Client: The target is an archaeal chorismate mutase, possibly a single domain of it. The site combines helical surface with loops, including the tail of the chain, and the binder is a nanobody.

The target sequence is MPLKEVRARIENLDNKILELIEQRTGLSKEVLDAKKASGLPINDVEQNKVVLDRVTNAATERGLDGESVRRVFEILIKMNIERQHELSGEGNLP

The starting nanobody is QVQLVETGGGLVQPGGSLRLSCTASGFGVNLFRMTWYRQAPGKQRELVAVISSSGGKTNYTDSVRGRFTISRDNTKNMVYLQMNSLKPEDTAVYYCNVFGSDSWGQGTQVTVSS

Computed backbone of the complex, before any changes:
């Protein structure tokens, strides 16, 4: 397979990844609303641990480097946490 | 088990310095804005300092600005509070926490007295 064709396939995958990131980040409003309705804080440390452990294990099962995938999801979670702060009027440090 | 443990408190004379440490276990601090709070006897717990998840931004309550420095080392899973030019009114139990959390550890006692 020519390098140009391989690169085109990677670009297509990158676009799909961006679409999923957008969808995942778009749920920050729904997560914030659910937390407010349940009296939970924005920073749910226990739930974030559950998510990270799950994705690490799933990555390992798929033959991926679990720690690399964990770091990707840490970034995604950080983005969602900061979005929830912005939506709650806490975009700046108090 | 999710846990934050504060250390480094003690008795110090006015004008002295202390460095507080906060060690996290069971989760990574790198995801969160981290805070130091303090509570003097008979008073409400008050925010002292806050640091962004990356460490690039900080803020402080006015009474400590210029004297205290919050920092973090995400690779060691630690948060710090350097306290300089200490005053008797800084006497309190100091708590480290994740920003927005209502779950508190034991804290570390700082006593500033001649």
């Amino acid at each position: 397979m020519p390098l140009k064709e391989v690169r085109a396939r990677i670009e297509n995958l990158d676009n799909k990844i961006l679409e999923l990131i957008e969808q995942r980040t778009g749920l920050s409003k729904e997560v914030l609303d659910a937390k407010k309705a349940s009296g939970l804080p924005i920073n749910d440390v226990e739930q974030n641990k559950v998510v990270l452990d799950r994705v690490t294990n799933a990555a390992t099962e798929r033959g991926l480097d679990g720690e690399s995938v964990r770091r990707v999801f840490e970034i995604l979670i950080k983005m969602n946490i900061e979005r929830q702060h912005e939506l709650s009027g806490e975009g700046n440090l108090p | 088990q999710v846990q934050l443990v504060e250390t480094g408190g003690g008795l110090v004379q006015p004008g002295g310095s202390l460095r507080l440490s906060c060690t996290a276990s069971g989760f990574g601090v790198n995801l969160f804005r981290m805070t130091w709070y303090r509570q003097a006897p008979g008073k409400q717990r008050e925010l002292v300092a806050v640091i962004s998840s990356s460490g690039g931004k900080t803020n402080y309550t006015d009474s400590v600005r210029g004297r205290f420095t919050i920092s973090r080392d995400n690779t060691k899973n630690m948060v710090y509070l350097q306290m300089n030019s200490l005053k008797p009114e800084d006497t309190a139990v100091y708590y480290c926490n994740v920003f927005g959390s209502d779950s508190w550890g034991q804290g570390t006692q700082v006593t500033v007295s001649s």

Consultant: All structures and outcomes here are computed, not measured: each mutation's effect is inferred from how a structure predictor rates the interface. Numbering runs sequentially along each chain. Mutations are always in the nanobody, and each design is compared with the parent, the best so far. The starting parent has no reliable predicted placement on the target.

Client: What does Gly100Phe do in CDR3?

Consultant: The model makes it less likely to bind. It puts a ring on a flexible backbone position, but neither version docks convincingly, so contacts cannot explain the drop.

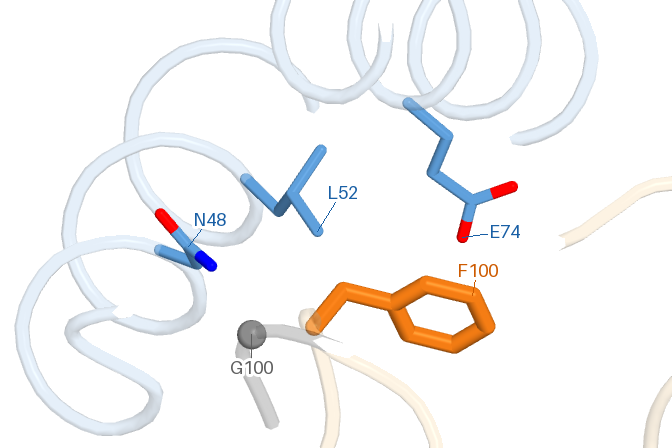
Gly100Phe near target Asn48, Leu52 and Glu74, with the old binder overlaid on the new pose; old side chains are gray, new ones orange and target residues blue. Dashes in these pictures mark polar contacts in a single prediction; the description keeps to bonds found in a majority of the models.

Client: And Phe32Gln, in CDR1?

Consultant: Binding is again predicted to be less likely. A polar amide replaces an aromatic ring, with no dependable pose to interpret.

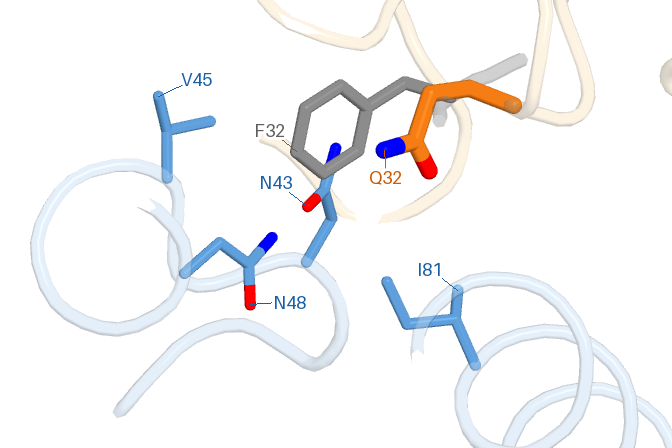
Phe32Gln with target Asn43, Val45, Asn48 and Ile81.

Client: What about Val50Phe/Asn59Gln in CDR2?

Consultant: That pair is less likely to bind, by the model. Both side chains grow, but the placement stays uncertain and neither can be singled out.

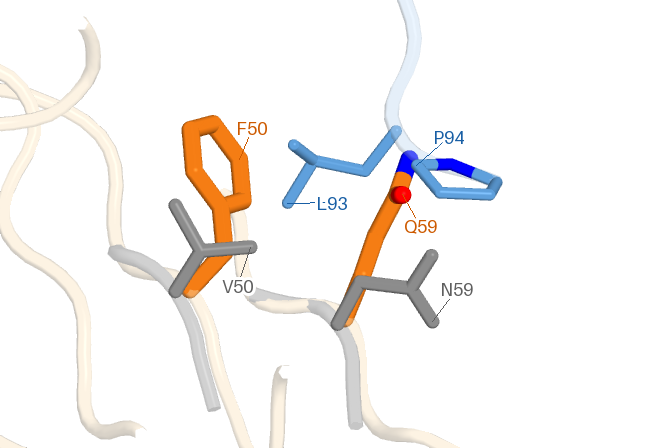
Val50Phe/Asn59Gln with target Leu93 and Pro94.

Client: How does Phe27Thr fare?

Consultant: It lowers the predicted chance of binding. CDR1 gives up a ring and there is still no trustworthy pose, so the starting sequence remains the parent.

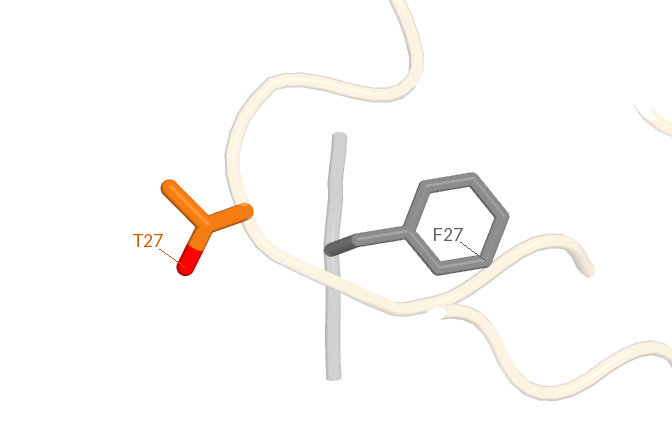
Phe27Thr, with the old binder overlaid on the new pose and no target residue near enough to draw.

Client: What happens with Leu31Met/Phe99Tyr?

Consultant: This design is more likely to bind, by the model, and becomes the parent. A definite pose appears. In CDR1, Met31 lies against target Leu52, Glu74 and Ile77. In CDR3, Tyr99 rests on target His85, Glu90 and Pro94, hydrogen-bonds to Glu90, and makes a backbone hydrogen bond to Asn43. Methionine's flexibility and tyrosine's hydroxyl may both help, but their shares cannot be separated.

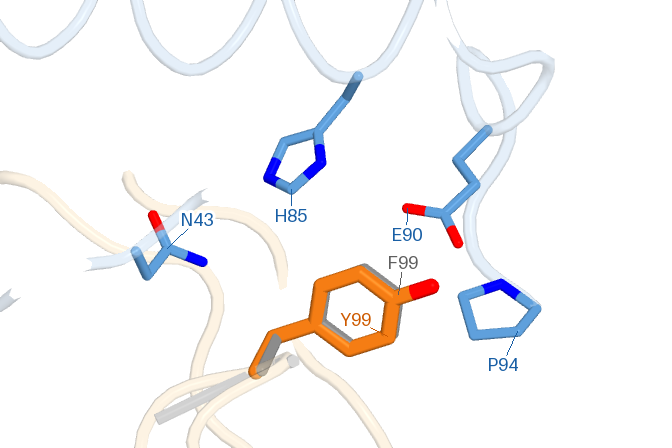
Phe99Tyr with target Asn43, His85, Glu90 and Pro94.

Client: And Gly100Asn?

Consultant: Predicted binding becomes more likely, so Asn100 is kept. Glycine only grazes target Pro41. Asparagine sits against target Ile42, hydrogen-bonds to its backbone and to Glu90, and pairs backbone to backbone with Asn43. The nanobody's Ser101 also bonds to Asn43's backbone. A small amide seems well suited to this loop's exposed polar groups.

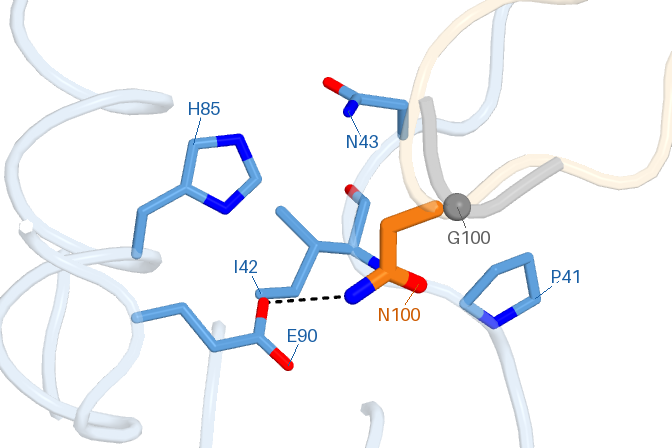
Gly100Asn with target Pro41, Ile42, Asn43, His85 and Glu90.

Client: What of Val50Glu/Ser52Trp/Asn59Gln/Tyr99Asp?

Consultant: The model finds it far less likely to bind, and the pose is no longer reliable. In the parent, Val50 covers target Leu93 and Pro94, Ser52 brushes Leu93, and Asn59 bonds to Pro94's backbone. Placing acids by that nonpolar tail and by target Glu90 is plausibly costly, though any of the mutations could contribute.

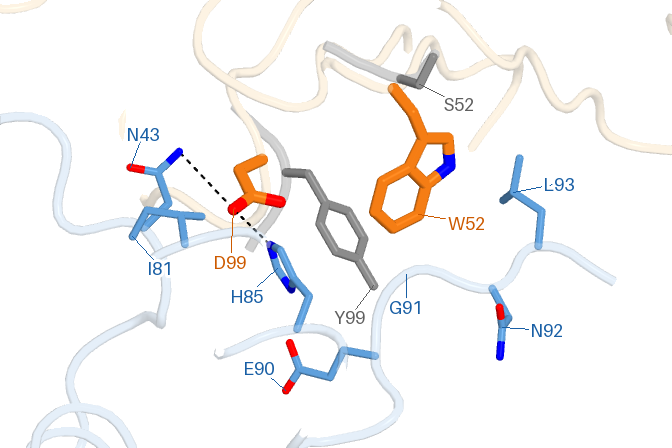
Tyr99Asp and Ser52Trp with target Asn43, Ile81, His85, Glu90 and Leu93.

Client: How about Phe27Leu/Arg33Leu in CDR1?

Consultant: Its predicted chance of binding falls sharply, and it has no settled placement. The parent's Phe27 leans on target Val45. Arg33 forms a salt bridge with target Glu82, lies along His85 and Leu93, and bonds to the backbones of Glu90 and Gly91. Leucine cannot supply those polar links, a likely cause, although Arg33Leu is not isolated here.

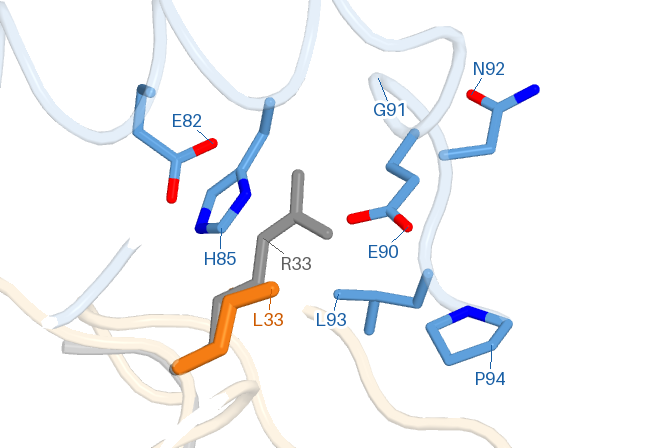
Arg33Leu overlaid on the earlier design's pose, with target Glu82, His85, Glu90, Gly91 and Leu93.

Client: And Gly26Thr/Tyr99Trp?

Consultant: Much less likely to bind, says the model, which no longer places it with confidence. Gly26 in CDR1 hardly reaches target Lys49, while Tyr99 is closely engaged. Tryptophan is bulkier and lacks the hydroxyl for target Glu90, but losing glycine's flexibility could also matter.

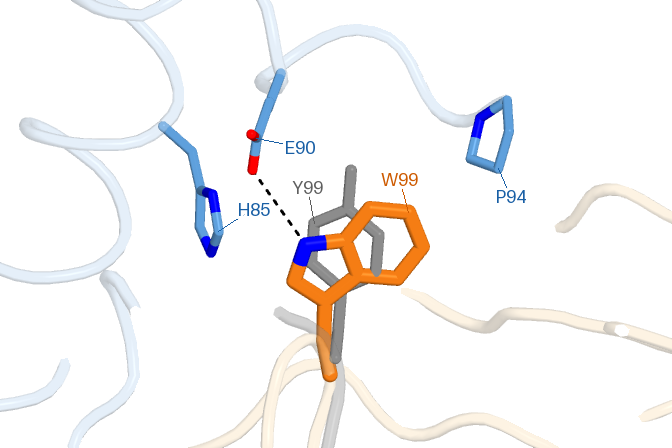
Tyr99Trp with target His85, Glu90 and Pro94.

Client: What does Phe32Tyr do?

Consultant: It makes binding far more likely, by the model, and is carried forward. The ring keeps its contacts with target Asn43 and Ile81, adds Val45, and now hydrogen-bonds to Asn48. The nanobody's Met31 also settles against Asn48. The only chemical addition is a hydroxyl, which appears to find a polar partner while preserving the ring's fit.

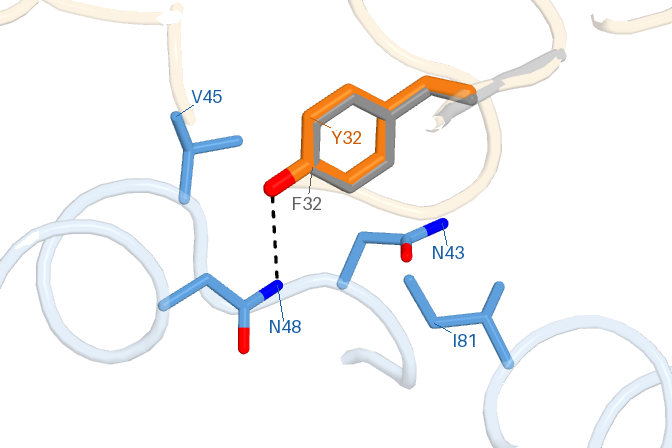
Phe32Tyr with target Asn43, Val45, Asn48 and Ile81.

Client: And Val50Ile?

Consultant: The predicted likelihood of binding is about the same, so the parent stays. Isoleucine covers target Leu93 and Pro94 just as valine does, while the nanobody's Leu47 loses touch with Pro94. Either branched side chain seems adequate.

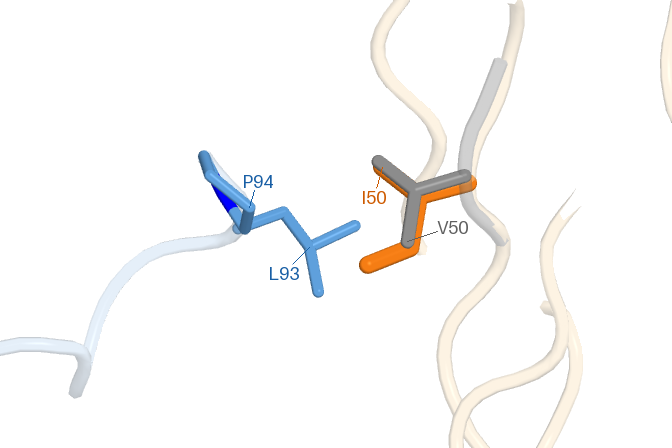
Val50Ile with target Leu93 and Pro94.

Client: What about Met31Gly?

Consultant: By the model, this design is far less likely to bind. Methionine spans target Asn48, Leu52, Glu74 and Ile77. Glycine leaves nothing to fill that space and loosens the loop, and the pose becomes uncertain. This single mutation suggests that the side chain is an anchor.

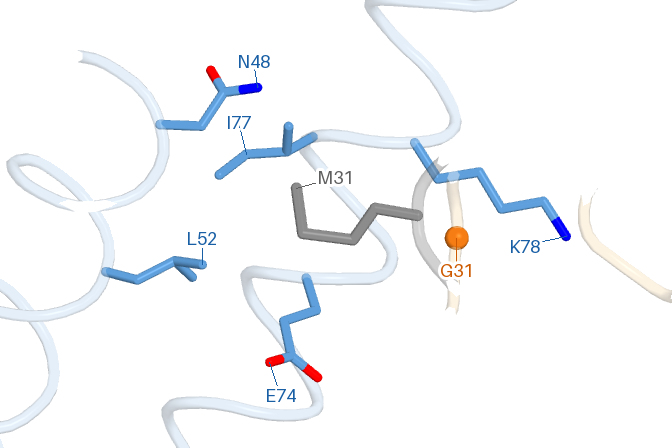
Met31Gly with target Asn48, Leu52, Glu74, Ile77 and Lys78.

Client: How does Ser52Ile/Ser103Asn fare?

Consultant: It comes out less likely to bind in the prediction. Ile52 presses on target Leu93, which serine only skims, and the nanobody's Lys57 joins it. Asn103 in CDR3 reaches target Val45, where serine has no steady partner. The added contacts do not explain the decline.

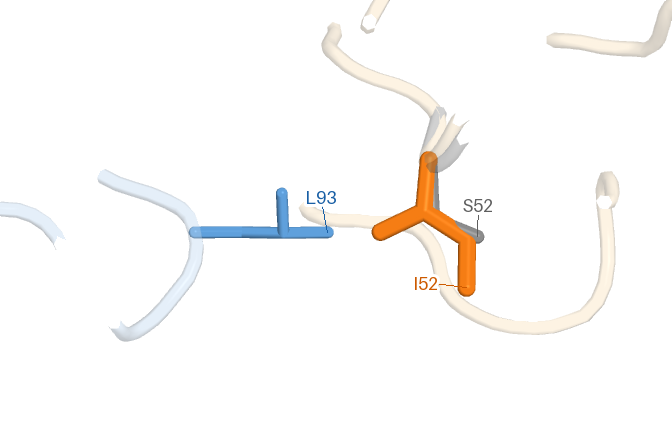
Ser52Ile with target Leu93.

Client: And Gly28Ala/Asn30Ser/Met31Leu/Tyr99Gln?

Consultant: The model rates binding much less likely. Ala28 merely grazes target Glu74, and Ser30 lacks asparagine's hydrogen bond to it. Leu31 keeps target Glu74 and Ile77 but misses Asn48 and Leu52. Gln99 retains target Asn43 and Pro94 but gives up His85 and Glu90. Both anchors are thinned, which may explain the drop, though the blame cannot be divided.

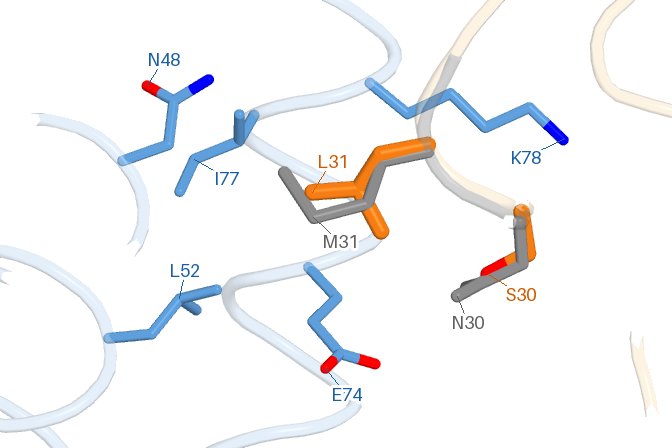
Met31Leu and Asn30Ser with target Asn48, Leu52, Glu74, Ile77 and Lys78.

Client: What happens with Asn30Ser/Met31Leu/Tyr99Pro/Asn100Arg?

Consultant: The modelled chance of binding drops steeply, with no credible pose. In the parent, Tyr99 and Asn100 hold target Ile42 and Asn43 through backbone hydrogen bonds. Proline has no backbone NH and arginine is much longer than asparagine, so that pairing may be disrupted, alongside any cost in CDR1.

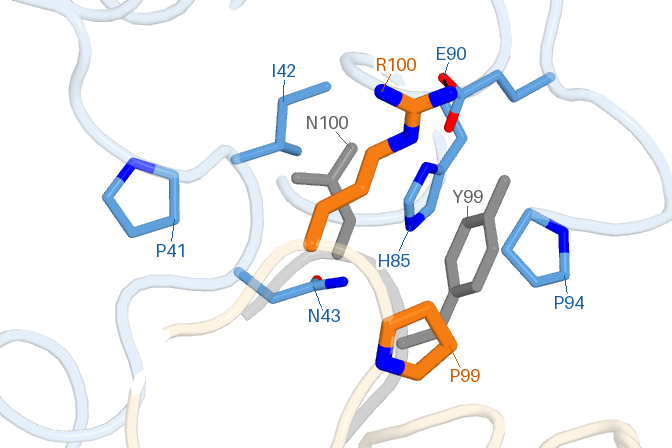
Asn100Arg and Tyr99Pro with target Pro41, Ile42, Asn43, His85, Glu90 and Pro94.

Client: And Asp102Asn, in CDR3?

Consultant: The model sees essentially no change in the chance of binding, and the parent stands. Both side chains rest on target Pro41, so the charge seems unimportant. The nanobody's Ser53 picks up target Lys78 without evident benefit.

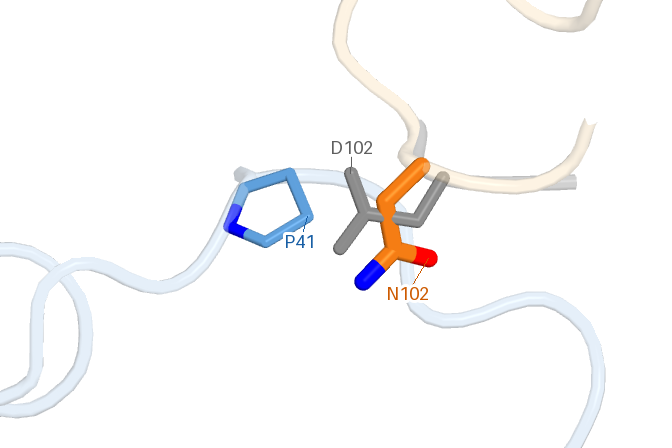
Asp102Asn with target Pro41.

Client: What of Gly28Ala/Val50Ile/Ser54Asn/Asp102Asn?

Consultant: Together they make binding more likely, by the model, and this becomes the parent. Ala28 and Asn54 lightly touch target Glu74 and Lys78 respectively, while Ile50 and Asn102 keep their predecessors' partners. The nanobody's Lys57 gains target Leu93, and Asn100 gains Pro41. However, Asn30 and Ser101 lose their hydrogen bonds, and Leu47 leaves target Pro94. Val50Ile and Asp102Asn are each neutral alone, and the contacts offer no clear reason for the gain.

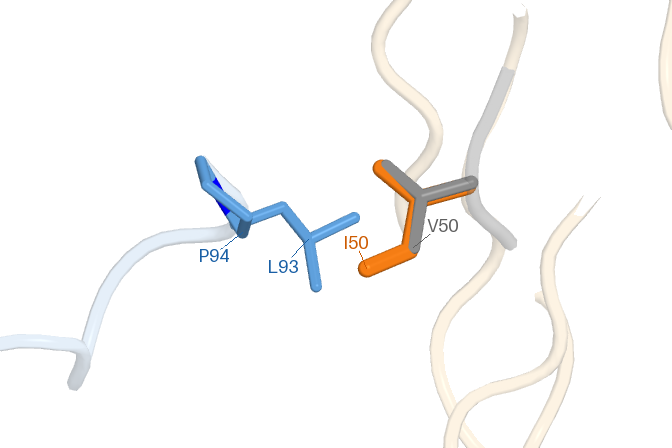
Val50Ile with target Leu93 and Pro94.

Client: How about Asn30Ser?

Consultant: It is about as likely to bind as the parent, by the model, and is not adopted. Asn30 now only skims target Glu74 and Lys78, and serine skims Lys78, so there is apparently little to lose.

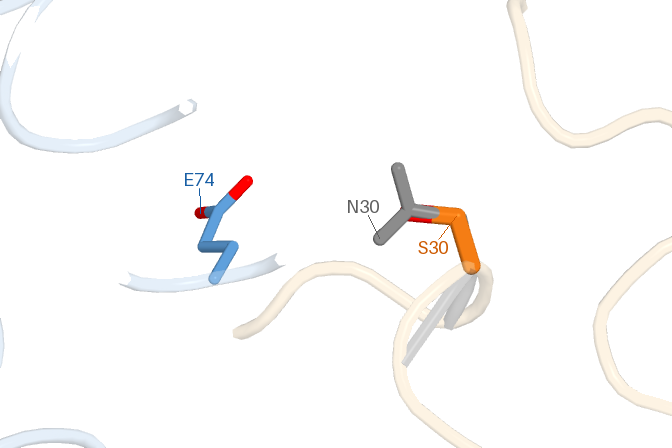
Asn30Ser with target Glu74.

Client: And Ile51Ser/Tyr99Asn?

Consultant: Binding is predicted to be far less likely, and the placement turns unreliable. Ile51 in CDR2 scarcely meets target Leu93, though it may support the nanobody's own fold. Asparagine at 99 is probably too small to cover target His85, Glu90 and Pro94 as tyrosine does. Either loss could matter.

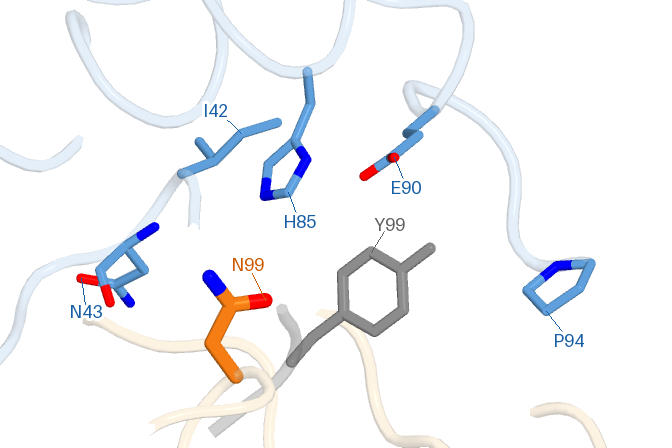
Tyr99Asn with target Ile42, Asn43, His85, Glu90 and Pro94.

Client: Which design is best overall?

Consultant: The one carrying Gly28Ala/Leu31Met/Phe32Tyr/Val50Ile/Ser54Asn/Phe99Tyr/Gly100Asn/Asp102Asn. The model places it confidently and finds it far more likely to bind than the start.

Its sequence is QVQLVETGGGLVQPGGSLRLSCTASGFAVNMYRMTWYRQAPGKQRELVAIISSNGGKTNYTDSVRGRFTISRDNTKNMVYLQMNSLKPEDTAVYYCNVYNSNSWGQGTQVTVSS

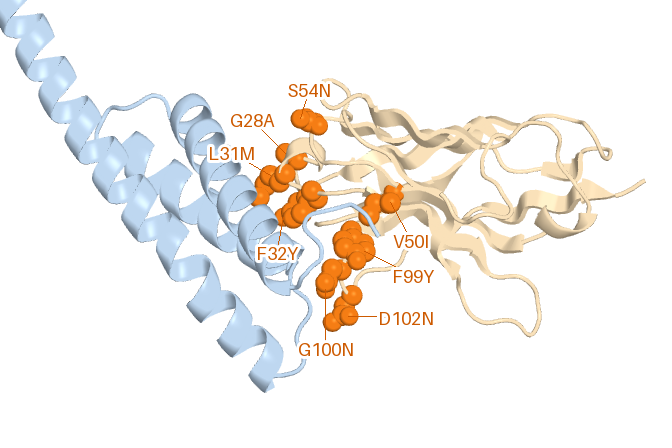
The final complex, with the target pale blue, the binder pale orange and side chains that differ from the start as orange spheres.

Client: So what does this target want from a binder?

Consultant: In CDR1, the predictions favor methionine at 31, long and flexible against target Leu52 and Ile77, and tyrosine at 32, with its ring on target Ile81 and a hydrogen bond to Asn48. They also support keeping Arg33 opposite target Glu82. In CDR3, they favor tyrosine at 99 against target His85, Glu90 and Pro94, and asparagine at 100 along the backbone of target Ile42 and Asn43.

Around these, valine or isoleucine at nanobody position 50 covers the target's Leu93 and Pro94, Asn59 bonds to that tail, and Phe27 and framework Val2 rest on target Val45. Nanobody positions 30 and 102 tolerate the conservative swaps tried.

The predictions argue against stripping the side chain from 31 or the rings from 27 and 32. Every design that replaces Tyr99 or Arg33 fares far worse, though always with other mutations present. Added bulk at 52 also appears only in designs that decline, so extra contact alone is a poor guide. What the model favors is nonpolar packing joined to well-placed hydrogen bonds.